Side-chain swaps in a nanobody against YqfC

The target is the sporulation protein YqfC from Clostridia, possibly just one domain of it.

Target sequence: MNLNQHSKNVQQKIAHYLDIPKEIILDLPKITLIGDIQLYIENHRGIIEYTSEKIRIAIAIGELEIGGEKLVIRNITREEMYLDGHIKSVQFNR

Starting nanobody: QVQLVESGGGLVQPGRSLRLSCAASGYTLSDQYVAWYRQAPGKQRELVASILDEDLKNYADSVKGRFTISRDNGKNTVYLQMNSLKPEDTAVYYCNVPVGGYWGQGTQVTVSS

Folding the sequences together gives this model.
Amino acid sequence: MNLNQHSKNVQQKIAHYLDIPKEIILDLPKITLIGDIQLYIENHRGIIEYTSEKIRIAIAIGELEIGGEKLVIRNITREEMYLDGHIKSVQFNR
Amino acid sequence: QVQLVESGGGLVQPGRSLRLSCAASGYTLSDQYVAWYRQAPGKQRELVASILDEDLKNYADSVKGRFTISRDNGKNTVYLQMNSLKPEDTAVYYCNVPVGGYWGQGTQVTVSS
């Protein structure tokens, strides 16, 4: 089972327990922080802005803004994005 | 040795079109996220458009509906079709591959009467 399939199974269980429509929770970005040094995101919609101090990422519910220093995108695929650096803020903008 | 080479810039009148090309050598673009940035004098560099594939493209609000990003993997090239150009689009346009941090030298686009 790949990571995307495992994540979708967990999201479906959460939606059931919280009485949230499954379609909404499965389309949401999943964001994983490893401390303040690494960020991993699933269900992104691509990059809007990328500097060493700010990365803006399109998501289904708006934009994700990551502020920090020495920010570097290490990998981008259709479903996943991985970045590292000194992360100081993570903000959802609609 | 990786090189990104932009071309297609020039001086044009408002309302006209240009197509920018970003050709890569020493690097295969086919599965890579590629972006166009621009920088006007006295301003910070801003993302204009980006592409991973035909289903994952993004545009700055200021260019939506006027600019189209595309790729031709057979030519190892990414394009920016710029229609309905405005004086505000005047800038140096840069091709960028975020993974690896590769940048081209830029191509000047000037839109004026």

The site spans two stretches of strand and loop on the target, H44 to Y50 and I73 to R78, along with nearby R56 and A58. Numbering is sequential along each chain and follows no antibody scheme. Every swap is in the binder, and each candidate is built on and compared with the best design so far. All structures and outcomes here are computed, not measured.

1. Binder Y33, in CDR1, rests against target G46, I47 and I76 and hydrogen-bonds to the I47 backbone. In CDR2, S50 bonds to that backbone too, and L52 lies against target R78. Would Y33E, S50A and L52R together improve our hit? No, a setback is predicted. The model cannot place this candidate reliably. Losing a ring, losing a hydroxyl and putting a positive charge beside R78 could each contribute.

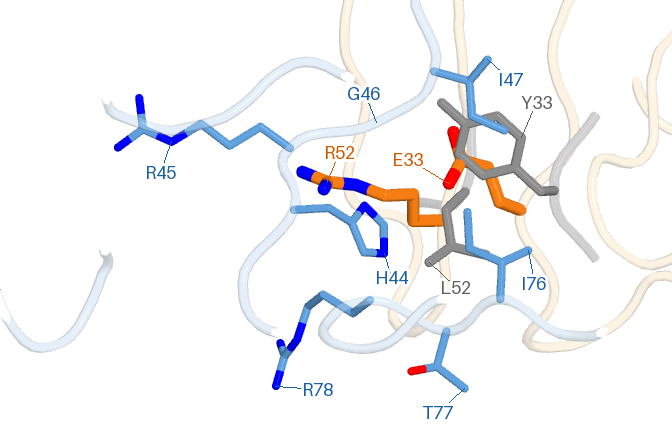
Y33E and L52R near target I47, I76 and R78, with old side chains gray, new ones orange and target residues blue. Dashes in these pictures mark polar contacts in a single prediction; the text follows the consensus of the predictions, so the two can differ.

2. Binder N58, in CDR2, hydrogen-bonds to the backbone of target R45. Is predicted binding up, down or flat after N58S? Down. No dependable pose emerges, but serine may be too short to keep that bond.

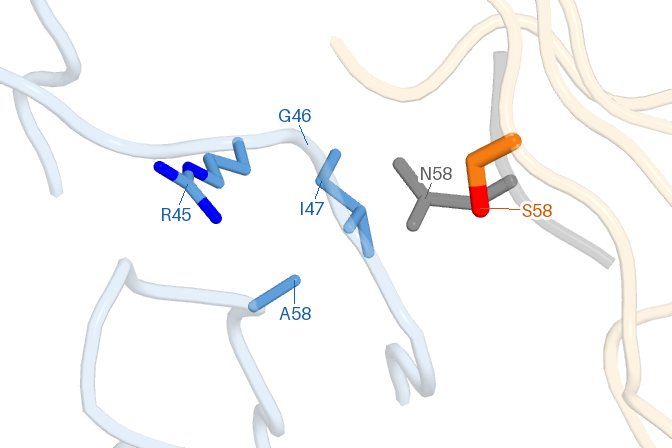
N58S with target R45, G46, I47 and A58.

3. Binder P98, in CDR3, sits against target Y50. Is P98V expected to increase affinity? Yes, a large increase is expected, and the swap is kept. Valine touches target I47 and I73 as well as Y50, so its branched, nonpolar side chain probably fills this hydrophobic patch better. Binder N58 also gains contact with target I47 and I48, while framework L47 leaves I48.

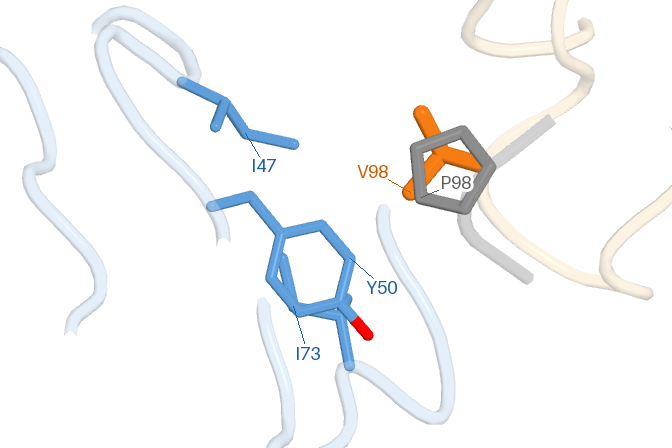
P98V with target I47, Y50 and I73.

4. Binder N58 now bonds to the target's R45 backbone and touches I47 and I48, while G100 in CDR3 has no lasting contact. Does binding survive N58R and G100P intact? Yes, it is predicted to improve, and both swaps carry forward. Arginine keeps the bond but lies against target G46 and A58. Binder L52 gains target T77 and V99 gains I73, while S50 loses its hydrogen bond. P100 makes no steady contact either, though it may stiffen the loop. Neither swap can be credited alone.

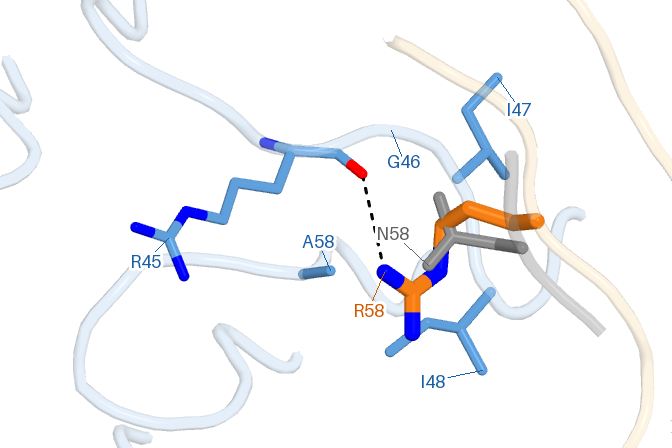
N58R with target R45 to I48 and A58.

5. Binder Y33 still touches target G46, I47 and I76 and bonds to the I47 backbone. Could Y33N weaken the interaction? Yes, the model has it weakening sharply. Asparagine reaches only I76, and binder V98 loses target I47. The S50 bond returns and binder R58 adds contacts, but these apparently cannot replace a broad ring.

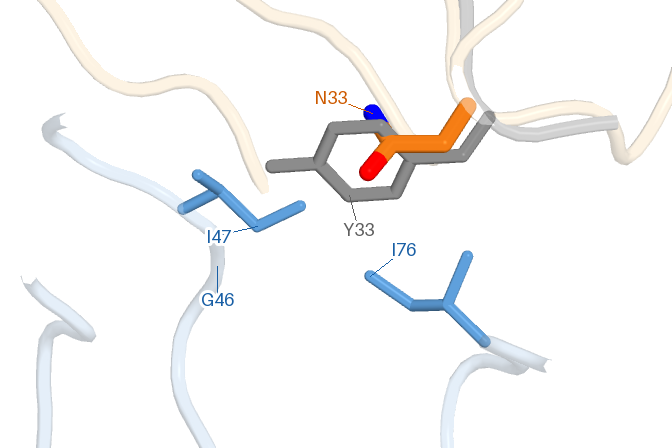
Y33N with target G46, I47 and I76.

6. Binder D53, in CDR2, forms a salt bridge with target R78, and V99, in CDR3, touches target I73, R74 and N75. Suppose someone swaps in D53S and V99F: is that an upgrade? No, it is a major predicted downgrade, with no trustworthy pose. Serine gives up the charge pairing and phenylalanine may be too bulky; either could be responsible.

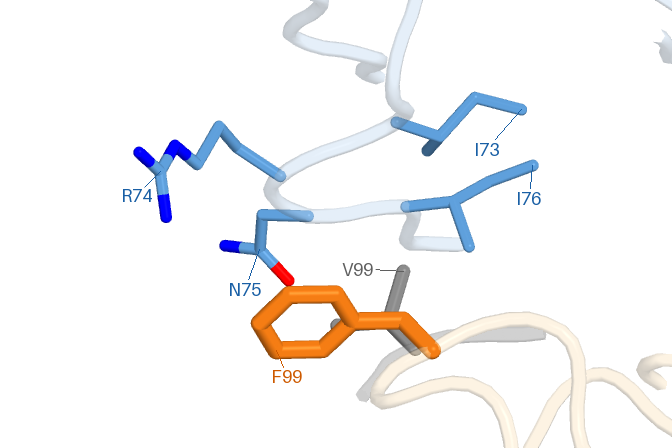
V99F with target I73 to I76.

7. Binder Y33 lies across target G46, I47 and I76, with its bond to the I47 backbone. Would Y33I give us a better hit? No, a severe setback is predicted. The pose is uncertain, but a side chain that branches near the backbone probably cannot cover the same surface as a flat ring.

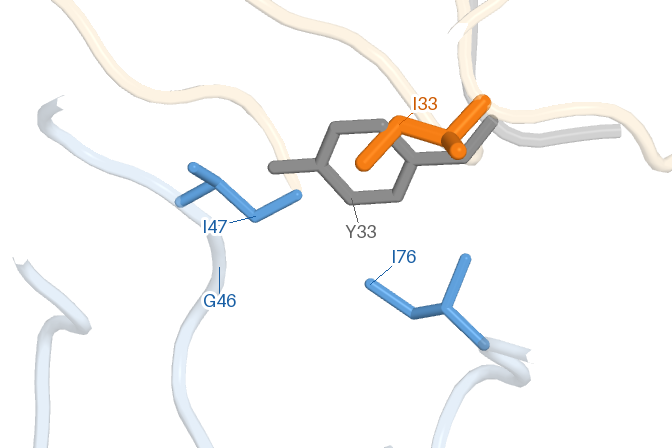
Y33I with target G46, I47 and I76.

8. Y33L replaces the same tyrosine, with the same contacts at stake. Does computed binding go up, down or stay flat? Down, by a lot. Leucine touches target I47 and I76 but loses G46 and the hydrogen bond. Binder S50 and R58 gain contacts, as they do with Y33N. Being hydrophobic seems insufficient at position 33.

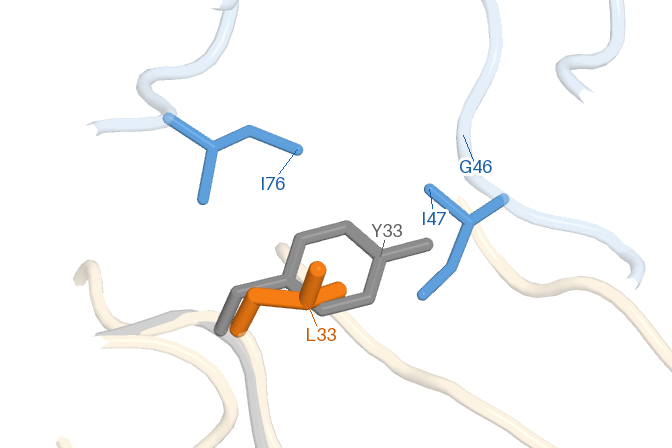
Y33L with target G46, I47 and I76.

9. Binder L56, in CDR2, touches target R45, and V99 touches target I73, R74 and N75. Are L56I and V99M expected to raise affinity? No, a large decrease is expected. Isoleucine trades R45 for R78, methionine keeps only R74, and binder L52 loses target T77, although S50 and R58 gain contacts. Compact valine may fit its spot better than a long, flexible chain, but the two swaps are not tested separately.

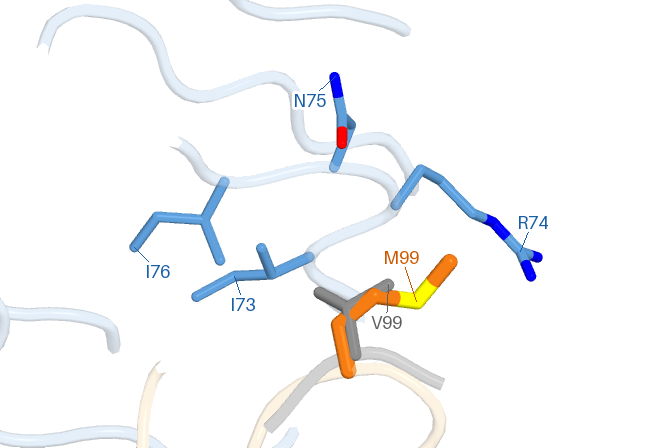
V99M with target I73 to I76.

10. Binder Y33 covers target G46, I47 and I76, L56 touches target R45, and R58 bonds to the R45 backbone while touching target G46 and A58. Does binding come through Y33K, L56H and R58T intact? No, it is predicted to weaken greatly, and the model finds no convincing pose. Removing the ring fits the earlier losses at position 33, though the other swaps may contribute.

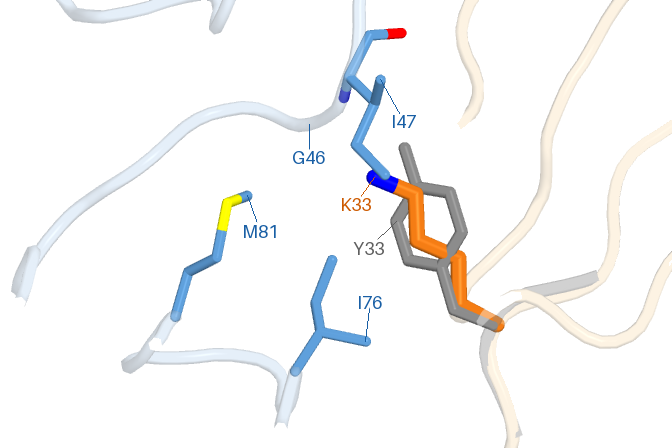
Y33K, overlaid on the earlier design's pose, with target G46, I47, I76 and M81.

11. Y33F, L56M and R58N change those same binder residues, which cover target R45 to I47, A58 and I76. Could they weaken the interaction? Unlikely; they are predicted to strengthen it, and all are kept. F33 touches target H44, I76 and T77, while M56 spans R45, G46 and R78. N58 keeps the R45 backbone bond and returns to I47 and I48. Binder S50 regains its bond to target I47, and L52 loses T77. A retained ring and a flexible methionine along the arginines' nonpolar stems plausibly help, but the credit belongs to the set.

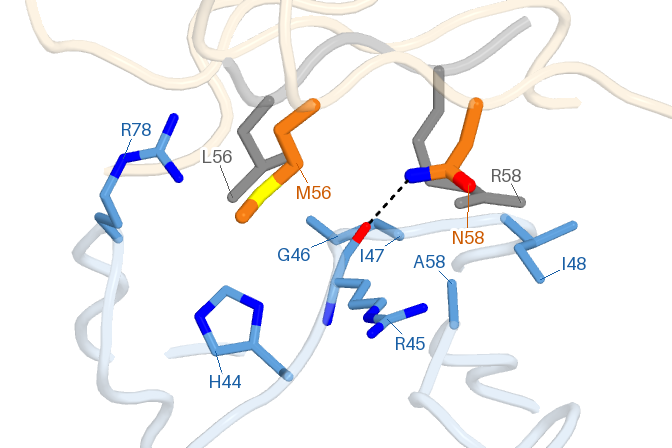
R58N and L56M with target H44 to I48, A58 and R78.

12. Binder L52 lies against target R78, and D53 pairs with its charge. Would swapping in L52R and D53N be an upgrade? No, a steep downgrade is predicted. There is no reliable pose to inspect, but adding a positive charge and removing a negative one probably makes this loop a poor partner for R78.

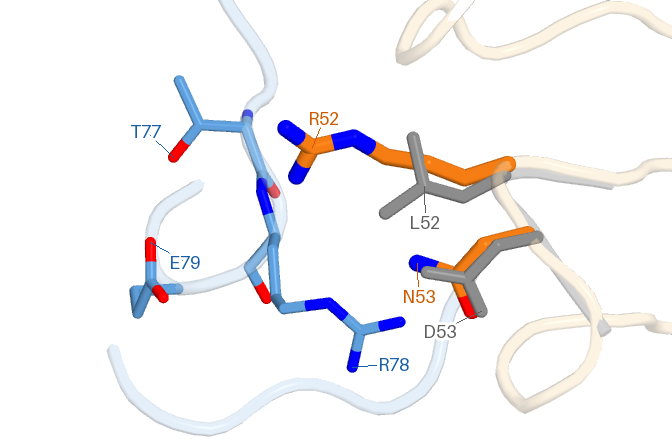
L52R and D53N, overlaid on the earlier design's pose, with target T77, R78 and E79.

13. Binder L52 touches target R78, D55 has no persistent contact, and Y59 only grazes target I48. Would the CDR2 swaps L52E, D55E and Y59R improve our hit? No, they are a large predicted setback, and the placement is uncertain. The old contacts do not explain this, since an extra acid near R78 might seem welcome.

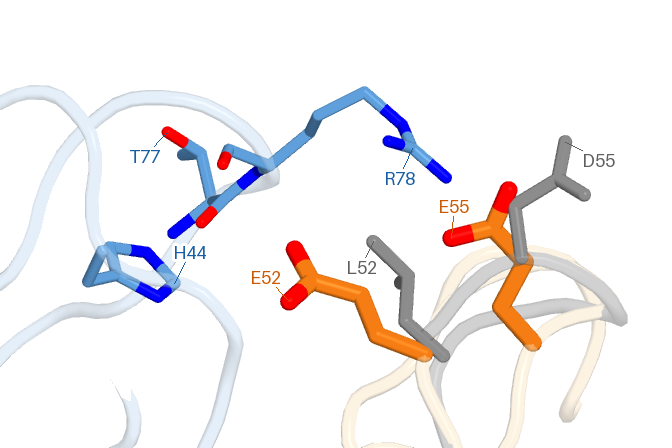
L52E and D55E, overlaid on the earlier design's pose, with target H44, T77 and R78.

14. Binder L52 contacts only target R78. Up, down or flat: what is predicted for binding after L52W? About flat, so leucine stays. Tryptophan keeps R78 and adds T77, suggesting room for bulk here but little reward for it.

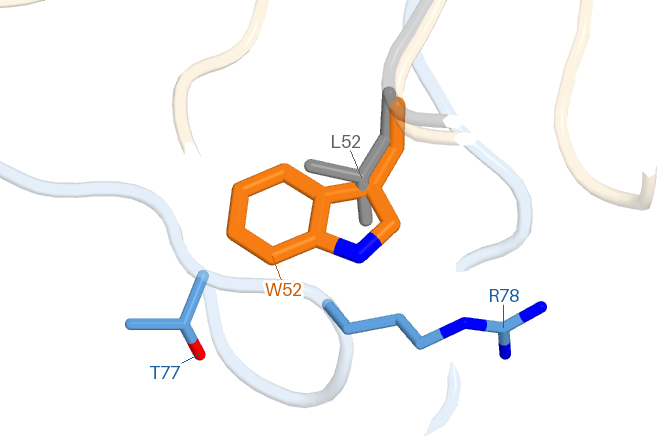
L52W with target T77 and R78.

15. Binder N58 bonds to the target's R45 backbone and touches I47 and I48. Is N58Y expected to increase affinity? No, it is expected to fall sharply. Tyrosine keeps the bond and touches target R45, G46, I48 and A58, but loses I47. The contacts alone do not explain the drop. Since arginine is tolerated in an earlier design, the rigid ring is a likelier problem than size alone.

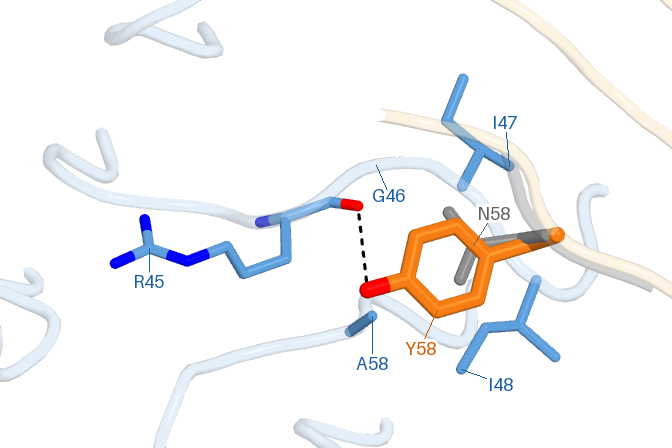
N58Y with target R45 to I48 and A58.

16. Binder L52 still rests on target R78. Does binding survive L52Q intact? Yes, it is predicted to stay about the same, and the swap is not adopted. Glutamine both touches and hydrogen-bonds to R78, which binder F33 now reaches too. The salt bridge passes from binder D53 to D55, so the rearrangement may amount to an even trade.

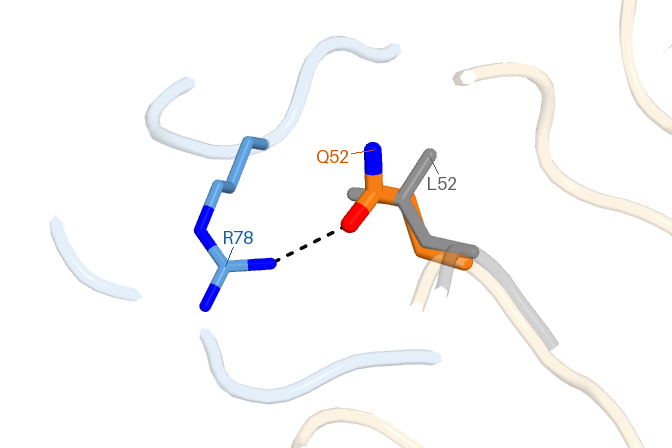
L52Q with target R78.

The best design overall is candidate 11, which carries Y33F, L56M, P98V and G100P, with position 58 back at asparagine. It has a confidently modelled interface and is predicted to bind far better than the start.

Final sequence: QVQLVESGGGLVQPGRSLRLSCAASGYTLSDQFVAWYRQAPGKQRELVASILDEDMKNYADSVKGRFTISRDNGKNTVYLQMNSLKPEDTAVYYCNVVVPGYWGQGTQVTVSS

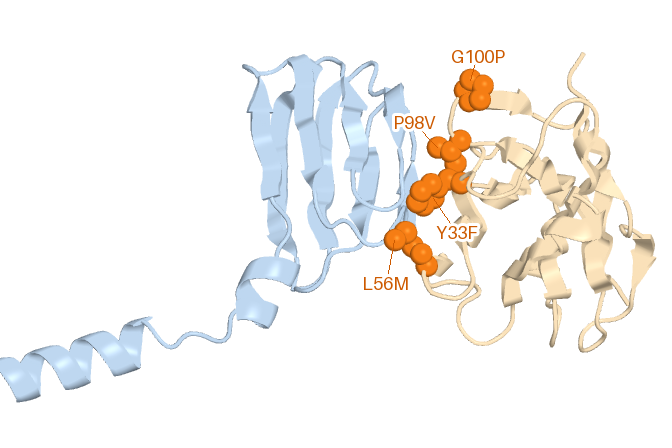
The final complex, with the target pale blue, the binder pale orange and side chains that differ from the start as orange spheres.

The predictions favor compact hydrophobic side chains in CDR3. Valine at binder position 98, against target I47 and Y50, is the clearest single gain. V99 covers target I73 to I76, and larger residues there appear only in losing combinations. Position 33 appears to need an aromatic ring near target I76, so avoid aliphatic or small polar replacements.

In CDR2, the predictions favor hydrogen bonds to the target's backbone, from S50 to I47 and from N58 to R45. Arginine at binder position 58 also appears workable, but avoid serine and tyrosine. Around target R78, keep an acidic partner such as D53, with methionine at binder position 56 as a plausible companion. Position 52 accepts leucine, tryptophan or glutamine about equally, while charged residues there occur only in candidates with weaker predicted binding.